A binder for this site on HI_1724, a UPF0231 protein from Haemophilus influenzae, must cover hydrophobic side chains on strands, loops and a short helix while accommodating the acidic and other polar groups among them. Every structure here, and every gain or loss, is a computed estimate rather than a measurement.

Target sequence: MDFQFTHYQGNVSVKCSMEHIALANWFNTEVRSNSDKILTALSTAKSLIENQEKVLIGTEYTLFLNADEVMVRANNLAIESDEILEQDFHYYDEESLAFCGTQDFIHFLQSYVDFIA

Starting 72-residue minibinder: SPSLREGYRQAAAAVARVYRRRRARGSNDLLREPERFFEEVLEEFLREYPSSRARMAFEAFAEALLARIRRQ

In binder helix 1, Leu4, Arg5 and Tyr8 cover a patch formed by target Glu69, Met71, Leu97 and Phe99. Helix 3 runs from target Glu53 past Phe64 and Arg73 to Leu77. Each candidate mutates the current lead, initially this starting binder.

Tyr8→Asn with Arg9→Ser scores far below the start and yields no reliable bound structure. Tyr8 rests on target Met71 and Leu97, whereas Arg9 has no steady partner, so losing the aromatic ring is the likelier cause.

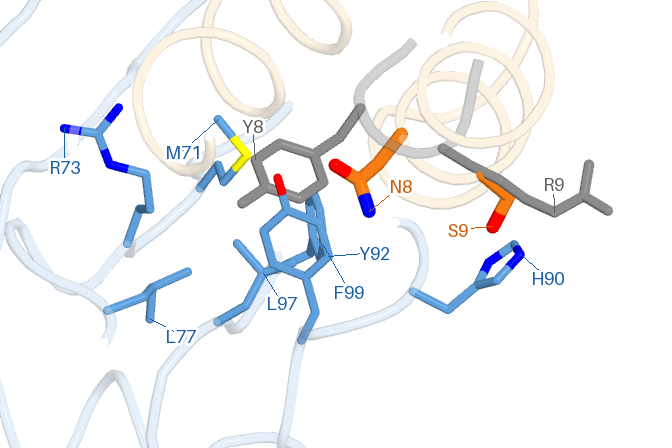
Tyr8→Asn and Arg9→Ser near target Met71, Leu97 and Phe99, with old side chains gray, new ones orange and target residues blue. Throughout, dashed lines are the polar contacts of just the one model drawn; some don't hold up in repeat predictions, and the text doesn't count them.

Leu4→Val, Ala16→Lys and Ala60→Leu together are predicted to diminish binding sharply. No convincing complex emerges. In the current lead, Leu4 and Ala60 combine packing with backbone hydrogen bonds to target Glu69 and Arg73, respectively, while Ala16 only grazes the target. Reshaping such closely held positions may spoil the fit.

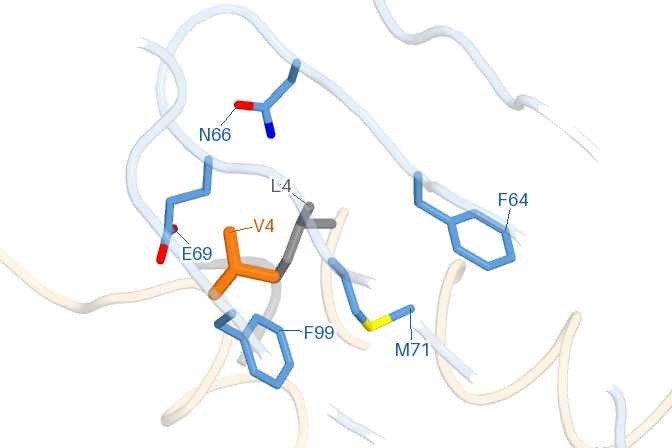
Leu4→Val beside target Glu69, Met71 and Phe99.

Arg9→Glu with Arg53→Met scores above the start and becomes the current lead. Position 9 still has no stable contact. Position 53 gives up a salt bridge to target Asp68 and a backbone hydrogen bond to target Glu53, while binder Leu4 gains packing on target Met71. These contacts do not readily explain the improvement.

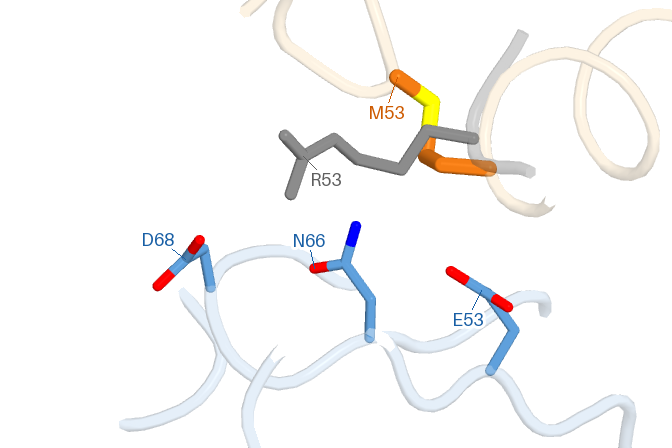
Arg53→Met beside target Glu53, Asn66 and Asp68.

Met53→Ala with Ala60→Val is expected to hurt greatly, and the binder's placement becomes uncertain. Met53 has little contact to lose, but Ala60 sits against target Phe64, where a branched side chain may not fit.

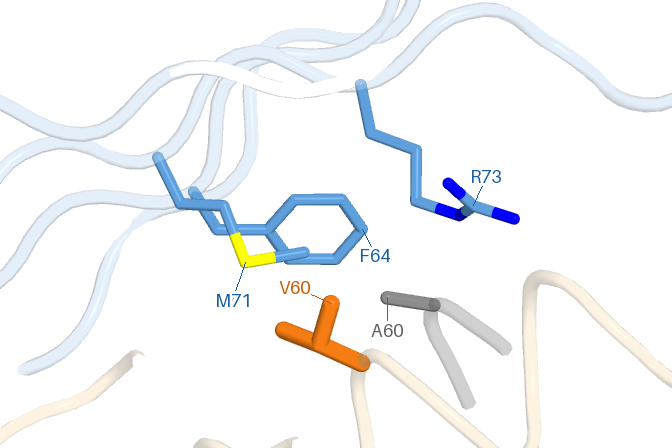
Ala60→Val among target Phe64, Met71 and Arg73.

Met53→Ser alone is predicted to boost binding and is carried forward. Where methionine merely brushes target Glu53 and Asn66, serine hydrogen-bonds to both and restores the backbone bond to that glutamate. A small hydroxyl group appears to suit this polar edge and may let helix 3 settle, since binder Met56 now reaches target Leu65 and binder Ala60 reaches target Met71.

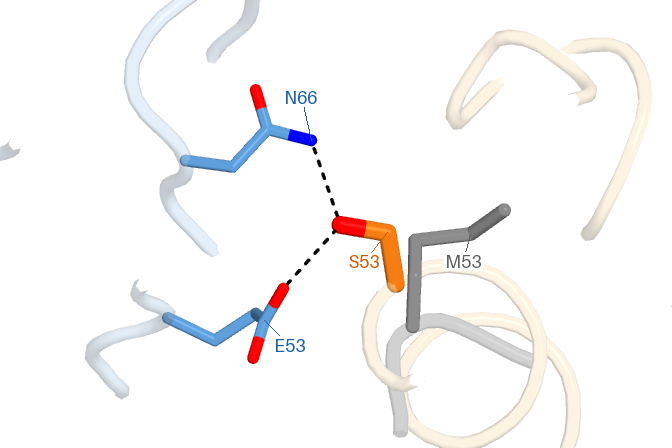
Met53→Ser beside target Glu53 and Asn66.

The candidate with Leu30→Phe and Phe61→Leu is inferior by the score. Phe30 gains contact with target Leu85, but position 61 loses its packing on target Phe89, and binder Ser53 loses its side-chain hydrogen bonds. The new packing and a salt bridge from binder Arg23 to target Glu86 apparently fail to compensate.

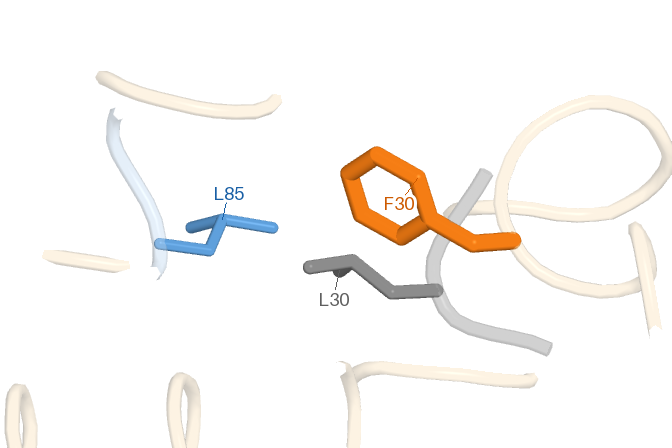
Leu30→Phe next to target Leu85.

Ala60→Leu with Leu65→Tyr scores far below the current lead, with no dependable binding geometry. Ala60 fits against target Phe64 and Met71, and binder Leu65 against target Phe89. Either enlargement could cause crowding, and the result agrees with the earlier candidates that add bulk at position 60.

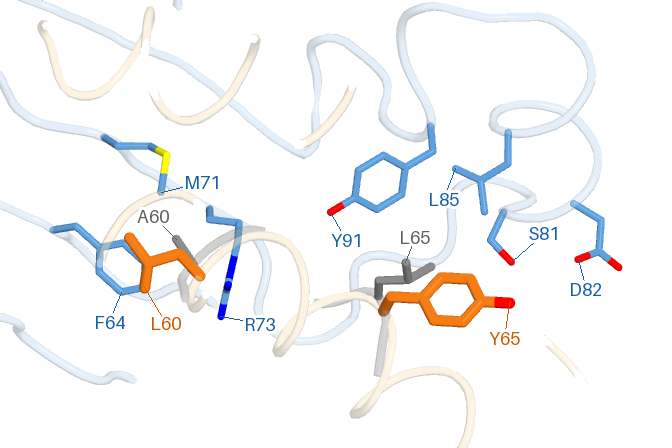
Ala60→Leu and Leu65→Tyr with target Phe64, Met71, Leu85 and Tyr91.

Tyr8→Phe with Ser53→Asp is predicted to diminish binding substantially. The ring keeps target Met71 and Leu97 and trades Phe99 for Tyr92. Asp53 still bonds to target Asn66 but puts a negative charge beside target Glu53, formerly a hydrogen-bond partner. Repulsion is a plausible cause, though the missing tyrosine hydroxyl may contribute.

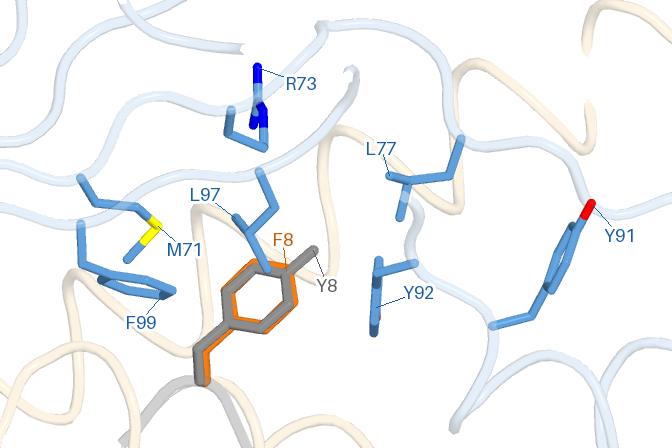
Tyr8→Phe among target Met71, Tyr92, Leu97 and Phe99.

Leu4→Phe with Leu65→Phe is far inferior by the score and cannot be placed with confidence. Leu4 nestles among target Asn66, Glu69, Met71 and Phe99, while binder Leu65 meets target Phe89. Both positions remain hydrophobic, which suggests a problem of size or shape.

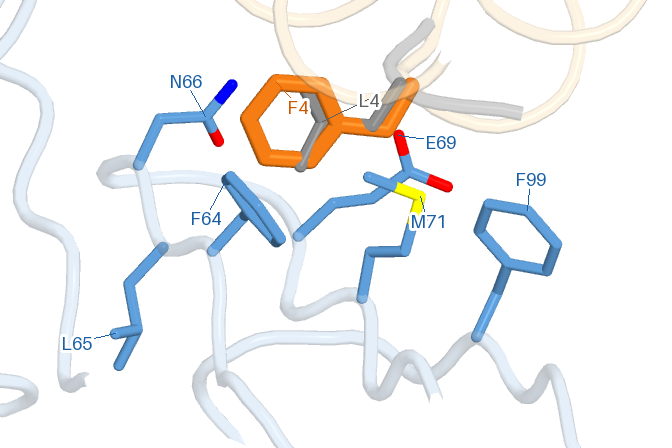
Leu4→Phe among target Asn66, Glu69, Met71 and Phe99.

Ser3→Glu with Ser53→Gly is expected to hurt severely, leaving no well-defined complex. Glycine removes the hydroxyl that bonds to target Glu53 and Asn66, and it tends to loosen helices. At position 3, which skims target Glu69, glutamate may add repulsion.

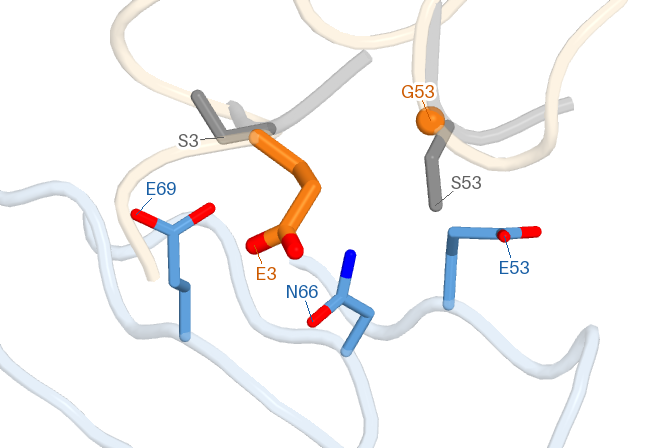
Ser53→Gly and Ser3→Glu, overlaid on the earlier design's pose, near target Glu53, Asn66 and Glu69.

Ala12→Val, Ala16→Glu and Ile69→Leu are jointly expected to help, and all three enter the current lead. Val12 extends its packing from target Phe89 to His90. Glu16 hydrogen-bonds to the backbone of target Phe89, despite lying near the like charge of target Asp88, and Leu69 lightly touches target Ser81 and Leu85. Binder Arg20 also gains a bond to the target Gln87 backbone, and binder Arg68 a salt bridge to target Glu80. A fuller grip on this loop may explain the gain, although no single mutation can be credited.

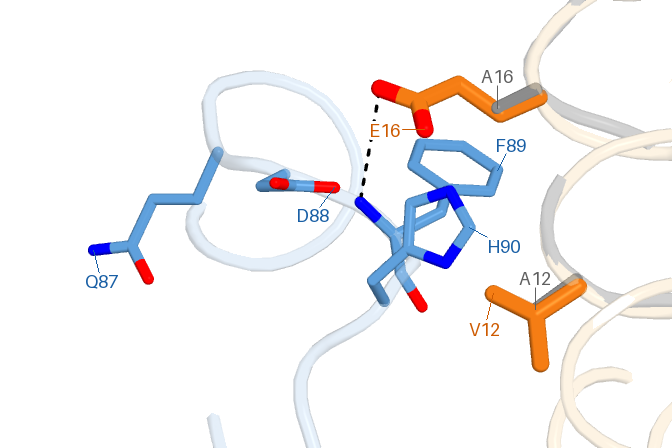
Ala16→Glu and Ala12→Val along target Gln87, Asp88, Phe89 and His90.

With Leu4→Ala, Ser52→Ala and Leu65→Met, the binder scores far below the current lead. Position 4 loses target Met71, though it touches Phe99, and position 52 loses its hydrogen bond to target Glu53. Met65 meets target Phe89 instead of Leu77 and Ile84. The binder shifts and its Glu16 and Arg20 release the loop backbone, suggesting that the replaced residues help hold it in register.

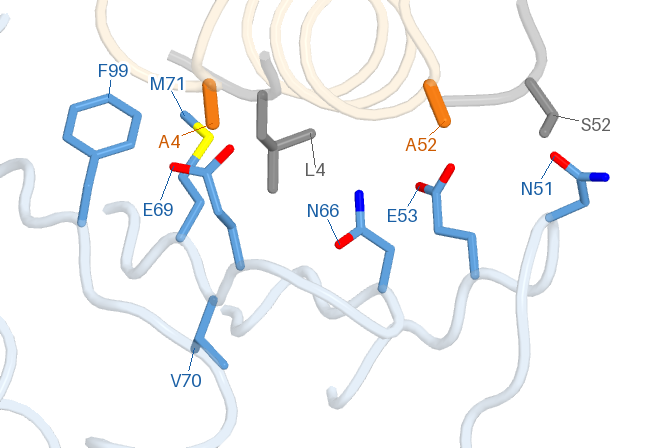
Leu4→Ala and Ser52→Ala near target Glu53, Glu69, Met71 and Phe99.

Glu59→Ala with Glu63→Asp is superior by the score, and both are retained. Position 59 has no steady contact in either form, and shortening residue 63 removes its salt bridge to target Arg73. Binder Arg68 exchanges its bridge to target Glu80 for packing on target Ile84, while binder Phe61 gains target Phe89 and Tyr91. The added packing may outweigh the ion pairs, which often contribute little when exposed to water.

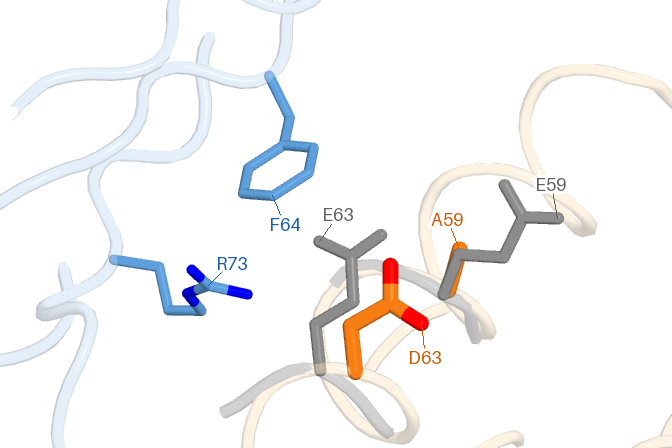
Glu63→Asp and Glu59→Ala near target Phe64 and Arg73.

Combining Tyr8→Leu, Glu16→Leu and Met56→Tyr is predicted to diminish binding greatly. Tyr56 adds hydrogen bonds to the backbone of target Lys54 and Leu65. However, Leu8 no longer reaches target Met71 or Phe99, and binder positions 12, 15 and 16 all lose target Phe89. The losses along helix 1 seem to dominate.

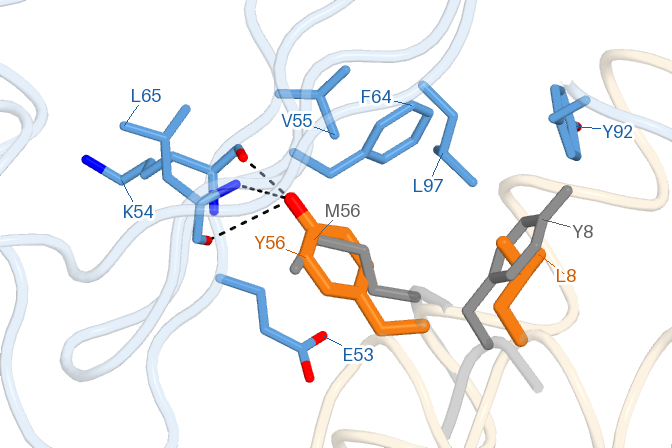
Met56→Tyr and Tyr8→Leu with target Lys54, Phe64, Leu65, Tyr92 and Leu97.

Leu4→Gln, Ser53→Glu and Met56→Ile give a candidate that is far inferior by the score and lacks a trustworthy bound arrangement. Each could contribute: glutamine brings polarity toward target Met71, glutamate faces the like charge of target Glu53, and branched isoleucine replaces a flexible chain lying on target Phe64 and Leu65.

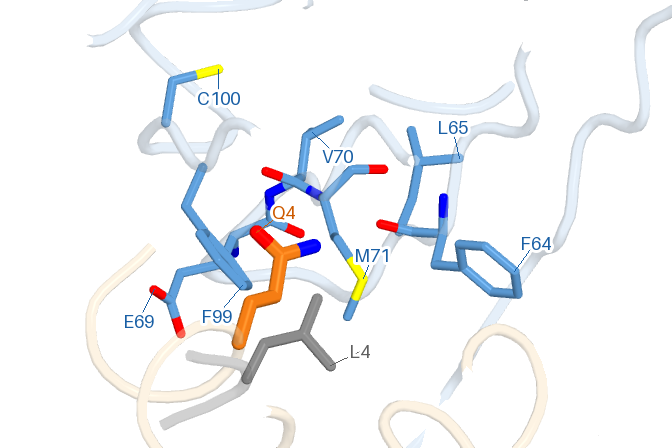
Leu4→Gln, overlaid on the earlier design's pose, near target Glu69, Met71 and Phe99.

Tyr8→Leu with Met56→Arg is expected to hurt badly, and the binding mode is unresolved. The pair removes a ring spanning target Met71, Tyr92, Leu97 and Phe99 and introduces charge near target Phe64, probably disturbing both hydrophobic patches.

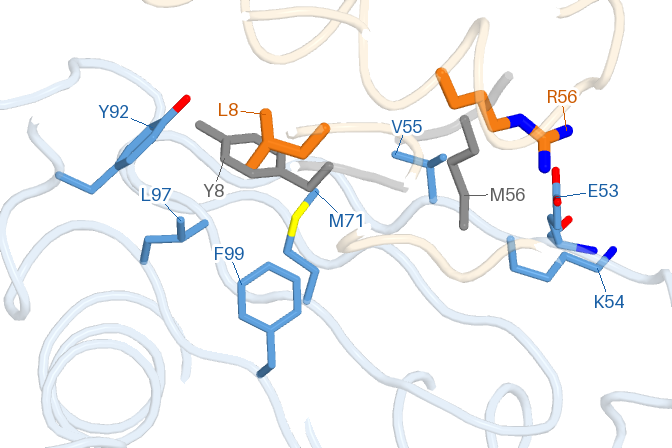
Met56→Arg and Tyr8→Leu near target Glu53, Met71, Tyr92 and Leu97.

The combination of Val12→Leu, Arg20→Gln and Leu31→Gln scores far below the current lead. Leu12 keeps target Phe89 but loses His90, Gln20 lacks the bond to the target Gln87 backbone, and Gln31 abandons target Leu85. Binder Glu16 also loses its hydrogen bond. The hold on this region appears to loosen, despite a new salt bridge between binder Arg23 and target Glu86.

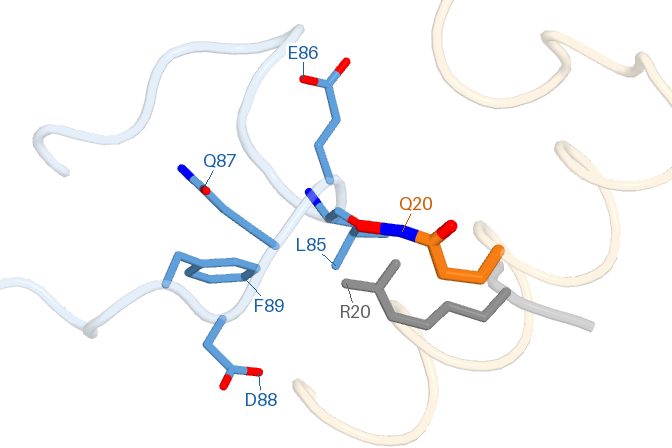
Arg20→Gln near target Leu85, Glu86 and Gln87.

The best design overall scores far above the start and has a confidently predicted interface. It carries Arg9→Glu, Ala12→Val, Ala16→Glu, Arg53→Ser, Glu59→Ala, Glu63→Asp and Ile69→Leu.

Final sequence: SPSLREGYEQAVAAVERVYRRRRARGSNDLLREPERFFEEVLEEFLREYPSSSARMAFAAFADALLARLRRQ

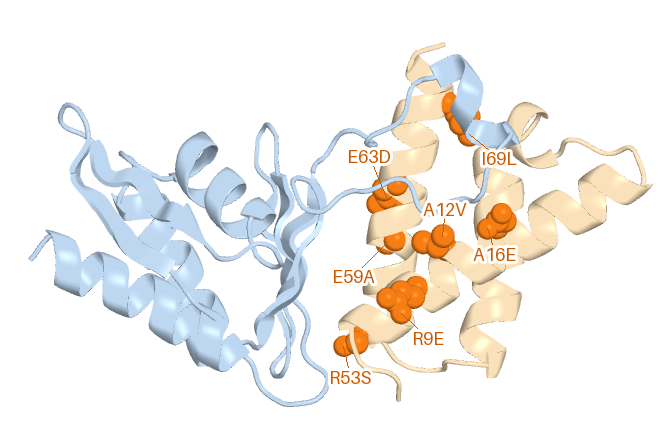
The final complex, with the target pale blue, the binder pale orange and side chains that differ from the start as orange spheres.

The predictions favor a closely fitted hydrophobic face on the target's strands: leucine at binder position 4 and tyrosine at 8 around target Met71, with flexible methionine at 56 and small alanine at 60 against target Phe64. Beside target Glu53 they favor small hydrogen-bond donors at 52 and 53, serine at 53 being the only choice tested in isolation. Around target Ile84 to Tyr91, they favor nonpolar packing from binder Val12, Leu31, Phe61, Leu65 and Leu69, with Glu16 and Arg20 bonding to the target backbone. Salt bridges to target Asp68, Arg73 and Glu80 appear dispensable. Judging from combined mutations, the predictions disfavor added bulk at 60, acidic residues at 53, and replacement of binder Leu4, Tyr8 or Met56.